Design review: a 73-residue minibinder against a CaMKII association-domain protein from Planctomycetota

The target is a calcium/calmodulin-dependent protein kinase II association-domain domain-containing protein from Planctomycetota; the sequence shown may be one domain of it. Every structure and every outcome below is a computational prediction, and none of it comes from an assay.

Target sequence: MPDSRNHETEIIELTRQLVESIVHSDWETYTQLCSEDLTAYEPEANGHLVKGMAFHKHYFDMQNASPYANATTTLSSPSVRMMGEKAAVIAYVRLTQRVGSDNKSTTSSTQETRVWQQIDDVWKHVHFHRT
Starting binder sequence: SEEAKRDVALMQKHLGKEIAPNTKVINAQLEGDDKFLVFFARRNPKTGKYKYSHKFMNQKEFRALLKEVLAAQ

Predicted structure:
Amino acid sequence: MPDSRNHETEIIELTRQLVESIVHSDWETYTQLCSEDLTAYEPEANGHLVKGMAFHKHYFDMQNASPYANATTTLSSPSVRMMGEKAAVIAYVRLTQRVGSDNKSTTSSTQETRVWQQIDDVWKHVHFHRT
Amino acid sequence: SEEAKRDVALMQKHLGKEIAPNTKVINAQLEGDDKFLVFFARRNPKTGKYKYSHKFMNQKEFRALLKEVLAAQ
């Protein structure tokens, strides 16, 4: 039987990889970590549940067209809840630090909840909610 | 219906094409019988920033949009 601490550490590491793929506009890694039927609530969808990957492709393409210099992202206070051996919820505050063209640094935060599910022995990102 | 699912799948193969200046379909999804949710992005050409919108459509409206997408470029 796997140790629950090993699974929690694994979920945190998978989430870190996922967030890094977003920050670096790495669509290939993002899609490898996500289920094709990913669902999400995002502020830009005006309160509607988004289904599939296509909505998110737009954001990756947008970031590539207008990259912001020197962004750093941190997962603050991550909390993992295992729901049996093959599903997990992780919640955290995503902190993003940027240096603007005036050399002033800013920090923004978003609250994120993500759901992971093991499908065919592979952990997949299946749902998230970002505020 | 199987027809609605096929229509959505075809639209999803052609996402990101401009159907009007600076305006594109960025997602389409089936929400129930004869109910489609479509997301749009419109880029402001002066600033490069996007504005987002959505529209619910019946199948007749969705097929009309699909024709526009297929004819684009």
């Amino acid at each position: 039987m796997p140790d629950s601490r090993n699974h929690e550490t694994e979920i945190i590491e998978l989430t870190r990889q996922l967030v890094e793929s977003i920050v670096h506009s790495d669509w290939e890694t993002y899609t490898q970590l996500c289920s094709e039927d990913l669902t999400a609530y995002e502020p830009e969808a005006n309160g509607h549940l988004v289904k599939g990957m296509a909505f998110h492709k737009h954001y990756f393409d947008m970031q590539n067209a207008s990259p912001y210099a020197n962004a750093t992202t941190t997962l603050s206070s991550p909390s993992v809840r295992m729901m049996g051996e093959k599903a997990a919820v992780i919640a955290y505050v995503r902190l993003t630090q940027r240096v603007g063209s005036d050399n002033k640094s800013t920090t923004s935060s978003t609250q994120e909840t993500r759901v992971w599910q093991q499908i065919d022995d592979v952990w997949k990102h299946v749902h998230f909610h970002r505020t | 219906s199987e027809e609605a699912k096929r229509d959505v799948a075809l639209m999803q193969k052609h996402l990101g094409k401009e159907i009007a200046p600076n305006t594109k379909v960025i997602n389409a999804q089936l929400e129930g019988d004869d109910k489609f949710l479509v997301f749009f992005a419109r880029r402001n050409p002066k600033t490069g920033k996007y504005k987002y919108s959505h529209k619910f459509m019946n199948q007749k409206e969705f097929r009309a949009l699909l024709k526009e997408v297929l004819a684009a470029q």

1. The first variant carried H54->M, on strand 3 of the binder. H54 hydrogen-bonded to the target's H48 and packed against it. The variant was predicted to associate with the target more readily than the starting design, and it became the incumbent. M54 packed on the target's A45, N46 and H48, a wider footprint than the histidine had. There were costs elsewhere: the binder's N27 lost a hydrogen bond to the backbone of K51, and its F39 lost packing on A45 and H48. The likely reason for the net gain is that a long, nonpolar side chain covers this patch better than a polar ring did.

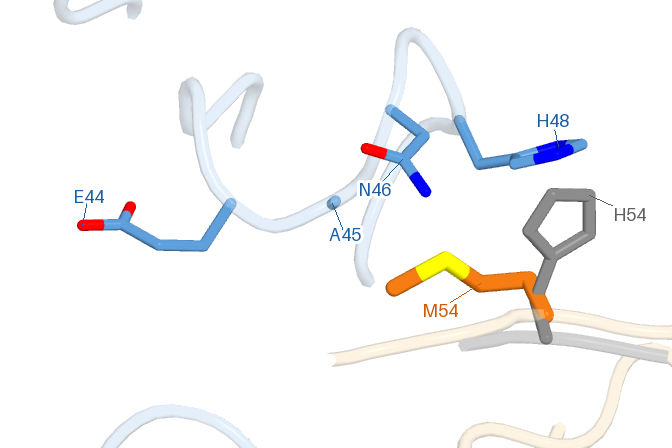
Close-up of H54->M, with the old side chain in gray, the new one in orange and the target's E44, A45, N46 and H48 in blue. These views use one predicted model apiece and draw its polar contacts as dashes; a bond that most other predictions lack is treated as absent in the text.

2. The next variant combined Q29->K on strand 1 with L37->F on strand 2. Q29 hydrogen-bonded to the backbone of the target's L49 and K51 and packed on K51, while L37 packed on H48. Together the changes were predicted to hurt binding badly, and the incumbent stayed. The model did not settle on a trustworthy placement for this variant, so there are no new contacts to read. One plausible contributor is charge, since K29 would put a positive group close to the target's own K51. The larger ring at 37 may also have mattered, and the pair cannot be separated.

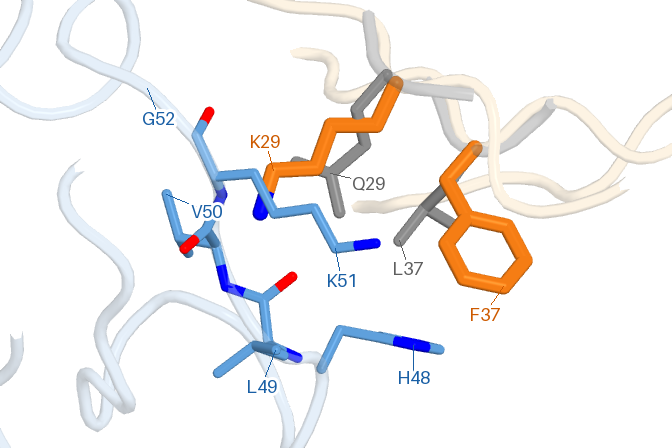
Close-up of Q29->K and L37->F, with the variant laid onto the earlier design's pose and the target's H48, L49, V50, K51 and G52 drawn.

3. A41->Q was tried alone, on strand 2. A41 sat at the edge of the interface, only just reaching the target's H58. With this change made, the binder was expected to bind the target worse, so the incumbent was kept. Q41 did gain a hydrogen bond to H58, but neighbors on strand 3 paid for it: Y50 no longer packed on H58, and Y52 lost both its hydrogen bond to H58 and its packing there. The larger, polar side chain probably competed with the two tyrosines for the same histidine, replacing several contacts with one.

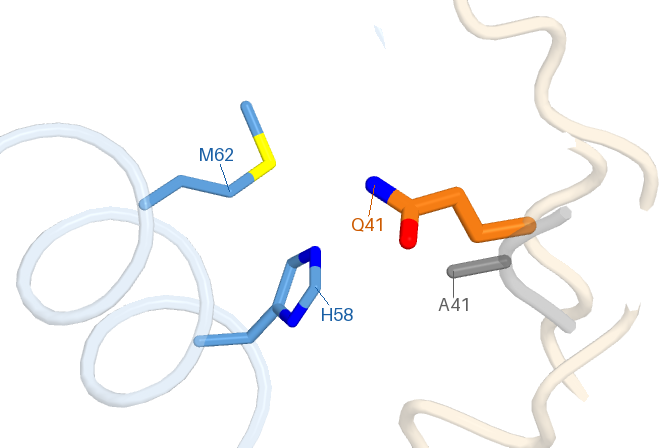
Close-up of A41->Q beside the target's H58 and M62.

4. This variant paired F39->W on strand 2 with Y52->L on strand 3. In the incumbent, F39 packed on the target's V50 and F55. Y52 packed on E44 and H58 and also hydrogen-bonded to H58. The variant showed much poorer predicted binding and was not carried forward. Its pose was too uncertain for any contact to be assigned. Leucine cannot form a side-chain hydrogen bond, so the link to H58 would have gone, which may explain part of the drop. Tryptophan's extra bulk at 39 is an equally open possibility.

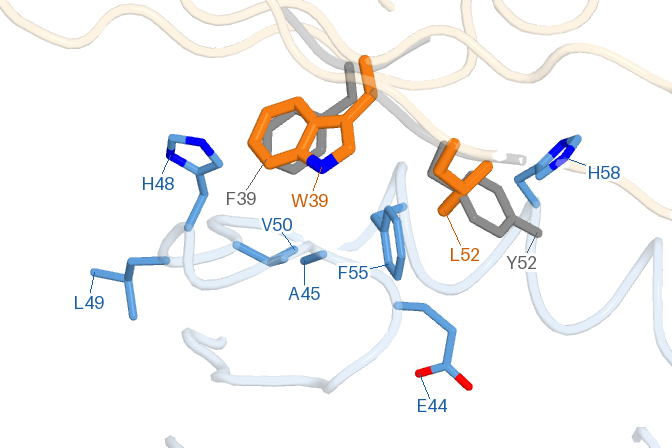
Close-up of F39->W and Y52->L, with the target's E44, A45, H48, L49, V50, F55 and H58 drawn.

5. I26->L on strand 1 was combined with Y52->F on strand 3. I26 packed on the target's F55 and H58; Y52 had the same packing and hydrogen bond as before. This was a pair to consider with caution, as it was predicted to worsen binding by a large margin, and the incumbent stood. Again no reliable arrangement of the complex emerged. Phenylalanine keeps the aromatic ring but has no hydroxyl, so it could not have kept the hydrogen bond to H58. That loss may have contributed, although the reshaped side chain at 26 was changed at the same time.

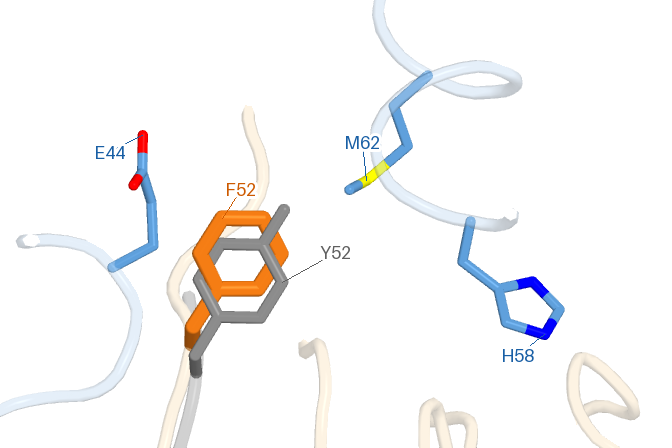
Close-up of the Y52->F change, with the target's E44, H58 and M62 drawn.

6. Here Q12->L, on helix 1, came with Y52->H on strand 3. Q12 had no lasting contact with the target, while Y52 still packed on E44 and H58 and hydrogen-bonded to H58. The double variant was expected to associate more readily than the incumbent, and it replaced it. H52 kept a hydrogen bond to H58 and packed on M62, giving up the packing on E44 and H58. L12 came just within reach of A54. A smaller ring that can still hydrogen-bond seems to suit position 52, but the gain belongs to the pair, not to either change alone.

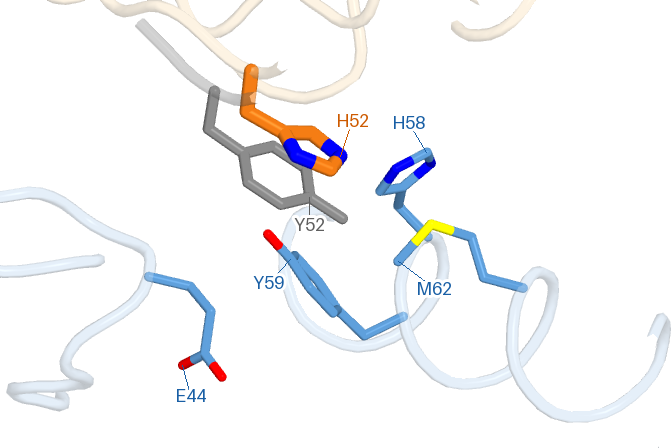
Close-up of Y52->H, with the target's E44, H58, Y59 and M62 drawn.

7. The new incumbent was then given L12->W on helix 1 and I26->N on strand 1. L12 made only slight contact with the target's A54, and I26 now packed on H58 alone. The two changes were predicted to hurt binding severely, so neither was kept. The predicted placement was not dependable enough to show what the new side chains did. Asparagine is polar and would be a poor substitute for isoleucine in nonpolar packing, which is one likely factor; the much larger side chain at 12 is another.

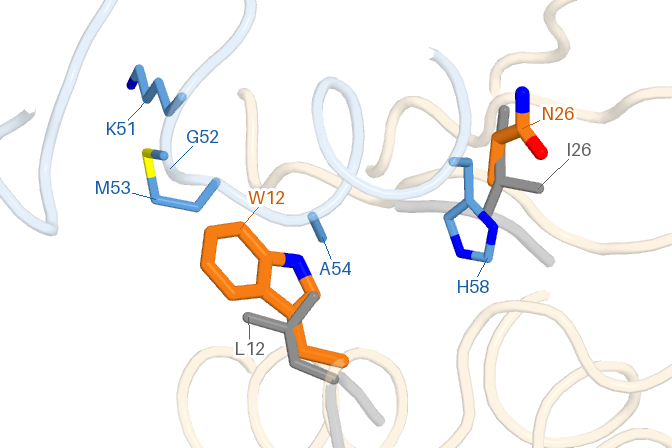
Close-up of I26->N and L12->W, with the target's K51, G52, M53, A54 and H58 drawn.

8. Q29->Y on strand 1 was joined by Y50->F on strand 3. Q29 hydrogen-bonded to the backbone of the target's L49 and K51 and packed on V50 and K51. Y50 packed on H58 and M62. With both made, the binder was predicted to bind the target far worse, and the incumbent was retained. No credible pose was available for comparison. Tyrosine is much bulkier than glutamine and may not have fitted where Q29 lay. The loss of the hydroxyl at 50 cannot be ruled out as a cause either.

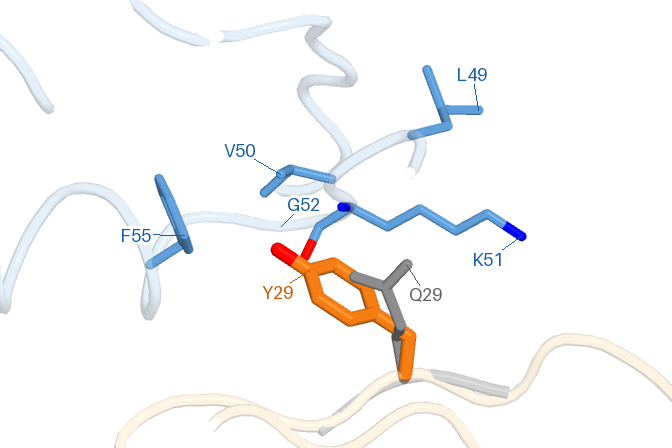
Close-up of Q29->Y, with the variant laid onto the earlier design's pose and the target's L49, V50, K51, G52 and F55 drawn.

9. Two strand 1 changes followed, N27->I and E31->W. N27 packed on the target's F55, and E31 formed a salt bridge with K51. The variant showed far poorer predicted binding, leaving the incumbent in place. The model was too unsure of the complex to report contacts. Tryptophan carries no charge, so it could not have maintained the salt bridge, and that is a reasonable suspect. Whether isoleucine at 27 did harm of its own cannot be told from this pair.

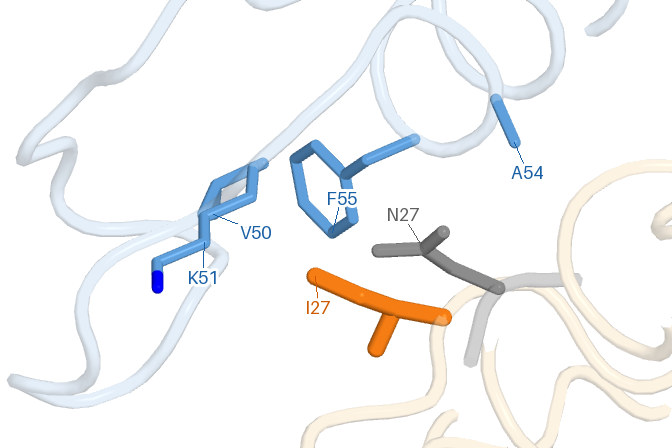
Close-up of N27->I, with the target's V50, K51, A54 and F55 drawn.

10. L12->T was tested by itself on helix 1. L12 had only a marginal contact, with the target's A54. This was another change to consider at the rim of the interface, and it was predicted to worsen binding, so L12 stayed. T12 had no lasting contact with the target. Threonine is shorter and more polar than leucine, and probably lost what little nonpolar cover L12 gave. As a single change, it suggests that even this light contact was worth having.

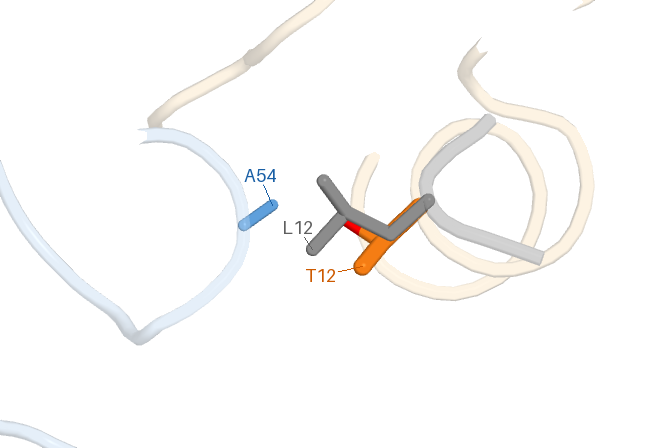
Close-up of L12->T beside the target's A54.

11. L37->Q, on strand 2, was also made alone. L37 packed on the target's H48. The variant was expected to associate less readily than the incumbent, which was kept. Q37 touched H48 and L49 only lightly. M54 lost its packing on A45, and F56 lost its packing on H48. There were gains too: N27 hydrogen-bonded to the backbone of K51, F39 packed on H48, and the backbone of H52 hydrogen-bonded to N46. These did not make up the difference, perhaps because polar glutamine is a weaker packing partner than leucine.

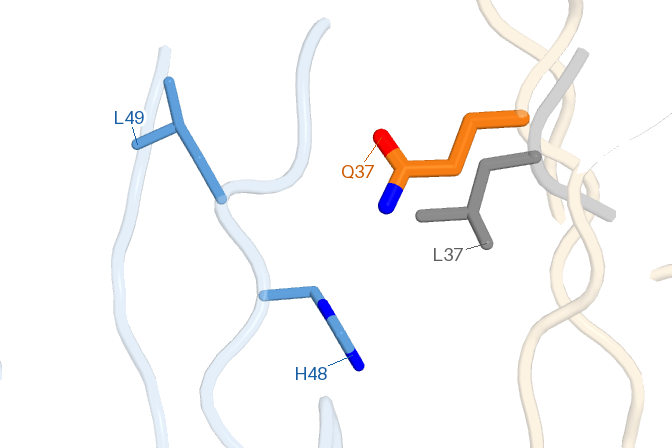
Close-up of L37->Q, with the target's H48 and L49 drawn.

12. N27->A on strand 1 was combined with E68->K on helix 2. N27 packed on the target's F55, and E68 had no lasting contact. The pair was predicted to help binding, and the variant became the incumbent. A27 packed on both A54 and F55, while F39 lost its packing on V50. K68, like E68, stayed clear of the target. A small nonpolar residue probably sits more comfortably beside A54 and F55 than asparagine did. Still, the two changes were never separated, so a share for E68->K remains possible.

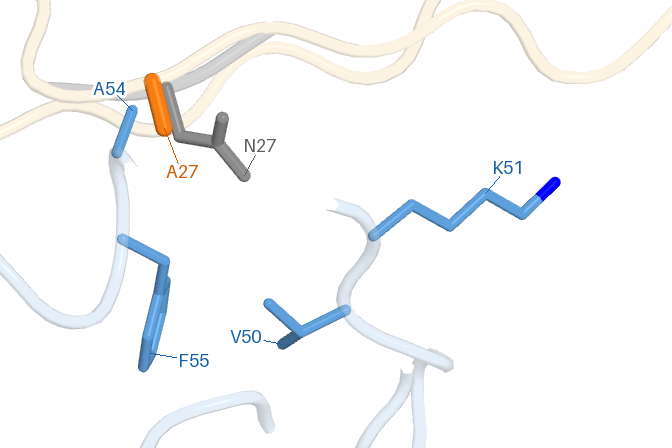
Close-up of N27->A, with the target's V50, K51, A54 and F55 drawn.

13. This variant carried S53->E and M57->L, both on strand 3. Neither S53 nor M57 had a lasting contact with the target. With the changes made, the binder was expected to bind the target about equally well, and the incumbent was left as it was. E53 and L57 made no lasting contact either, which fits the flat result.

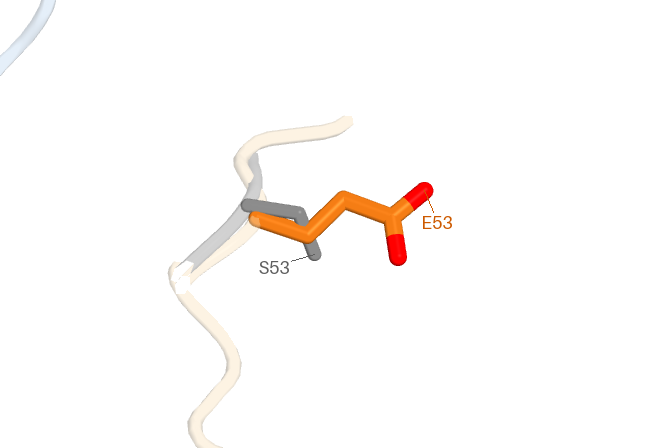
Close-up of S53->E, where no target residue is close enough to be drawn.

14. E3->V on helix 1 was paired with R42->K on strand 2. Neither original residue had a steady contact with the target. The variant showed essentially unchanged predicted binding and was not adopted. V3 and K42 also stayed off the target. The backbone of L30 gained a hydrogen bond to K51, but this brought no visible benefit.

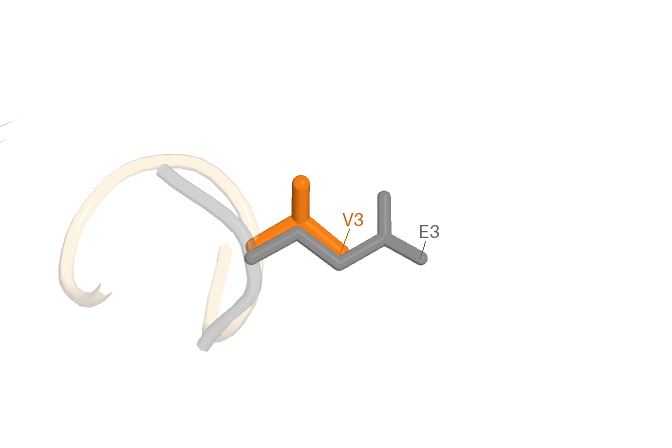
Close-up of E3->V, where no target residue is close enough to be drawn.

15. A27->M and Q29->L were made together on strand 1. A27 packed on the target's A54 and F55; Q29 hydrogen-bonded to the backbone of L49 and K51 and packed on V50 and K51. This was a combination to consider only warily, since it was predicted to worsen binding greatly, and the incumbent remained. No firm pose was obtained. Leucine is similar in size to glutamine but cannot make side-chain hydrogen bonds, so losing those to the target's backbone may have been costly. The longer side chain at 27 could have added to the damage.

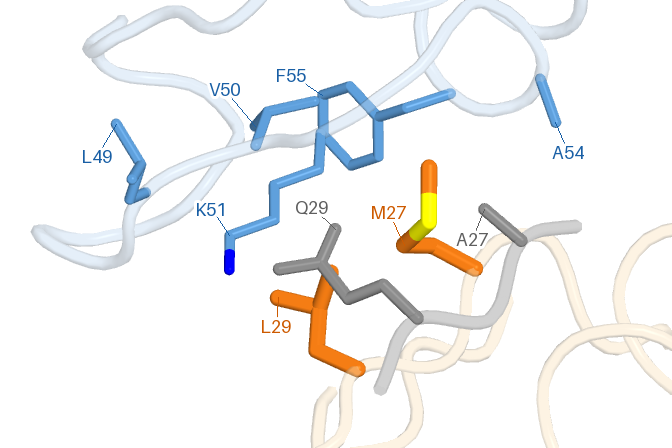
Close-up of Q29->L and A27->M, with the target's L49, V50, K51, A54 and F55 drawn.

16. L15->M, in a loop, came with M54->V on strand 3. L15 just reached the target's A54, and M54 packed on A45, N46 and H48. The variant was predicted to associate less readily than the incumbent, which was kept. M15 made the same faint contact as L15. V54 held on to N46 and H48 but lost A45, although F39 gained packing on A45 and V50. Valine is shorter than methionine, which may explain the lost contact, but the result belongs to both changes.

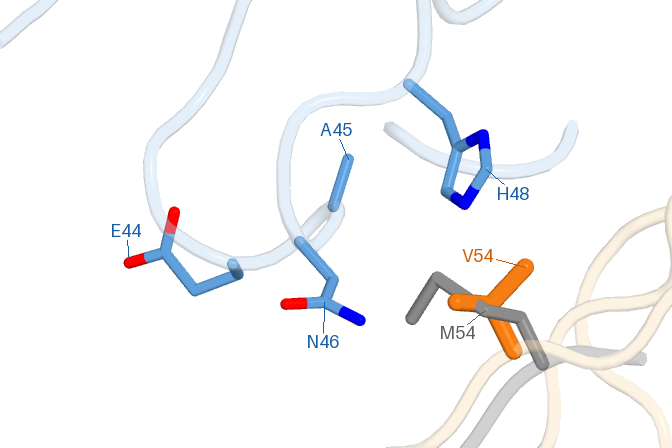
Close-up of M54->V, with the target's E44, A45, N46 and H48 drawn.

The best design overall was the variant from trial 12, which carries H54->M, Q12->L, Y52->H, N27->A and E68->K. It was predicted to bind far better than the starting design.

Final binder sequence: SEEAKRDVALMLKHLGKEIAPNTKVIAAQLEGDDKFLVFFARRNPKTGKYKHSMKFMNQKEFRALLKKVLAAQ

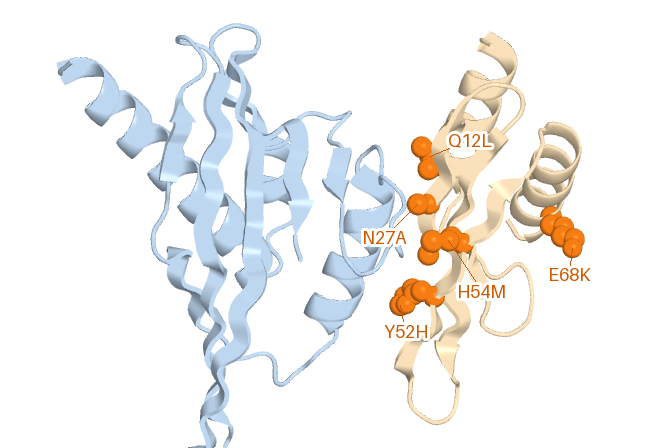
The whole final complex, with the target in pale blue, the binder in pale orange and the side chains that differ from the start shown as orange spheres.

What this target wants, as far as the predictions go, is a three-stranded face that is mostly nonpolar, with a few well-placed polar groups. On strand 1, they favor a small nonpolar residue at 27, against A54 and F55, and glutamine at 29, bonded to the backbone of L49 and K51. Lysine, tyrosine and leucine at 29 all came with large predicted losses, though always beside a second change. Keeping E31 opposite the positively charged K51, and isoleucine at 26 against H58, is also the safer course, with the same caveat.

Around H48, the predictions favor leucine at 37 over glutamine, a comparison made cleanly, and methionine at 54. Methionine outdid histidine on its own, while valine fell short only in company with another change. F39, against F55, and F56, against H48, complete this nonpolar surface; tryptophan at 39 was tried only in a failing pair, and F56 was never varied.

Near H58 and M62, the predictions favor Y50 together with a ring at 52 that can hydrogen-bond to H58. Histidine did so in an improved pair, whereas leucine and phenylalanine appeared in pairs that fell sharply. Position 41 is best left small, since glutamine there disturbed its neighbors. At the rim, leucine at 12 was favored over threonine. Changes at 3, 42, 53 and 57, away from the target, made little predicted difference in the pairs tried. Overall, the things to avoid are extra bulk or a lost hydrogen bond at 29, an uncharged residue at 31, and polar replacements where the binder packs on H48.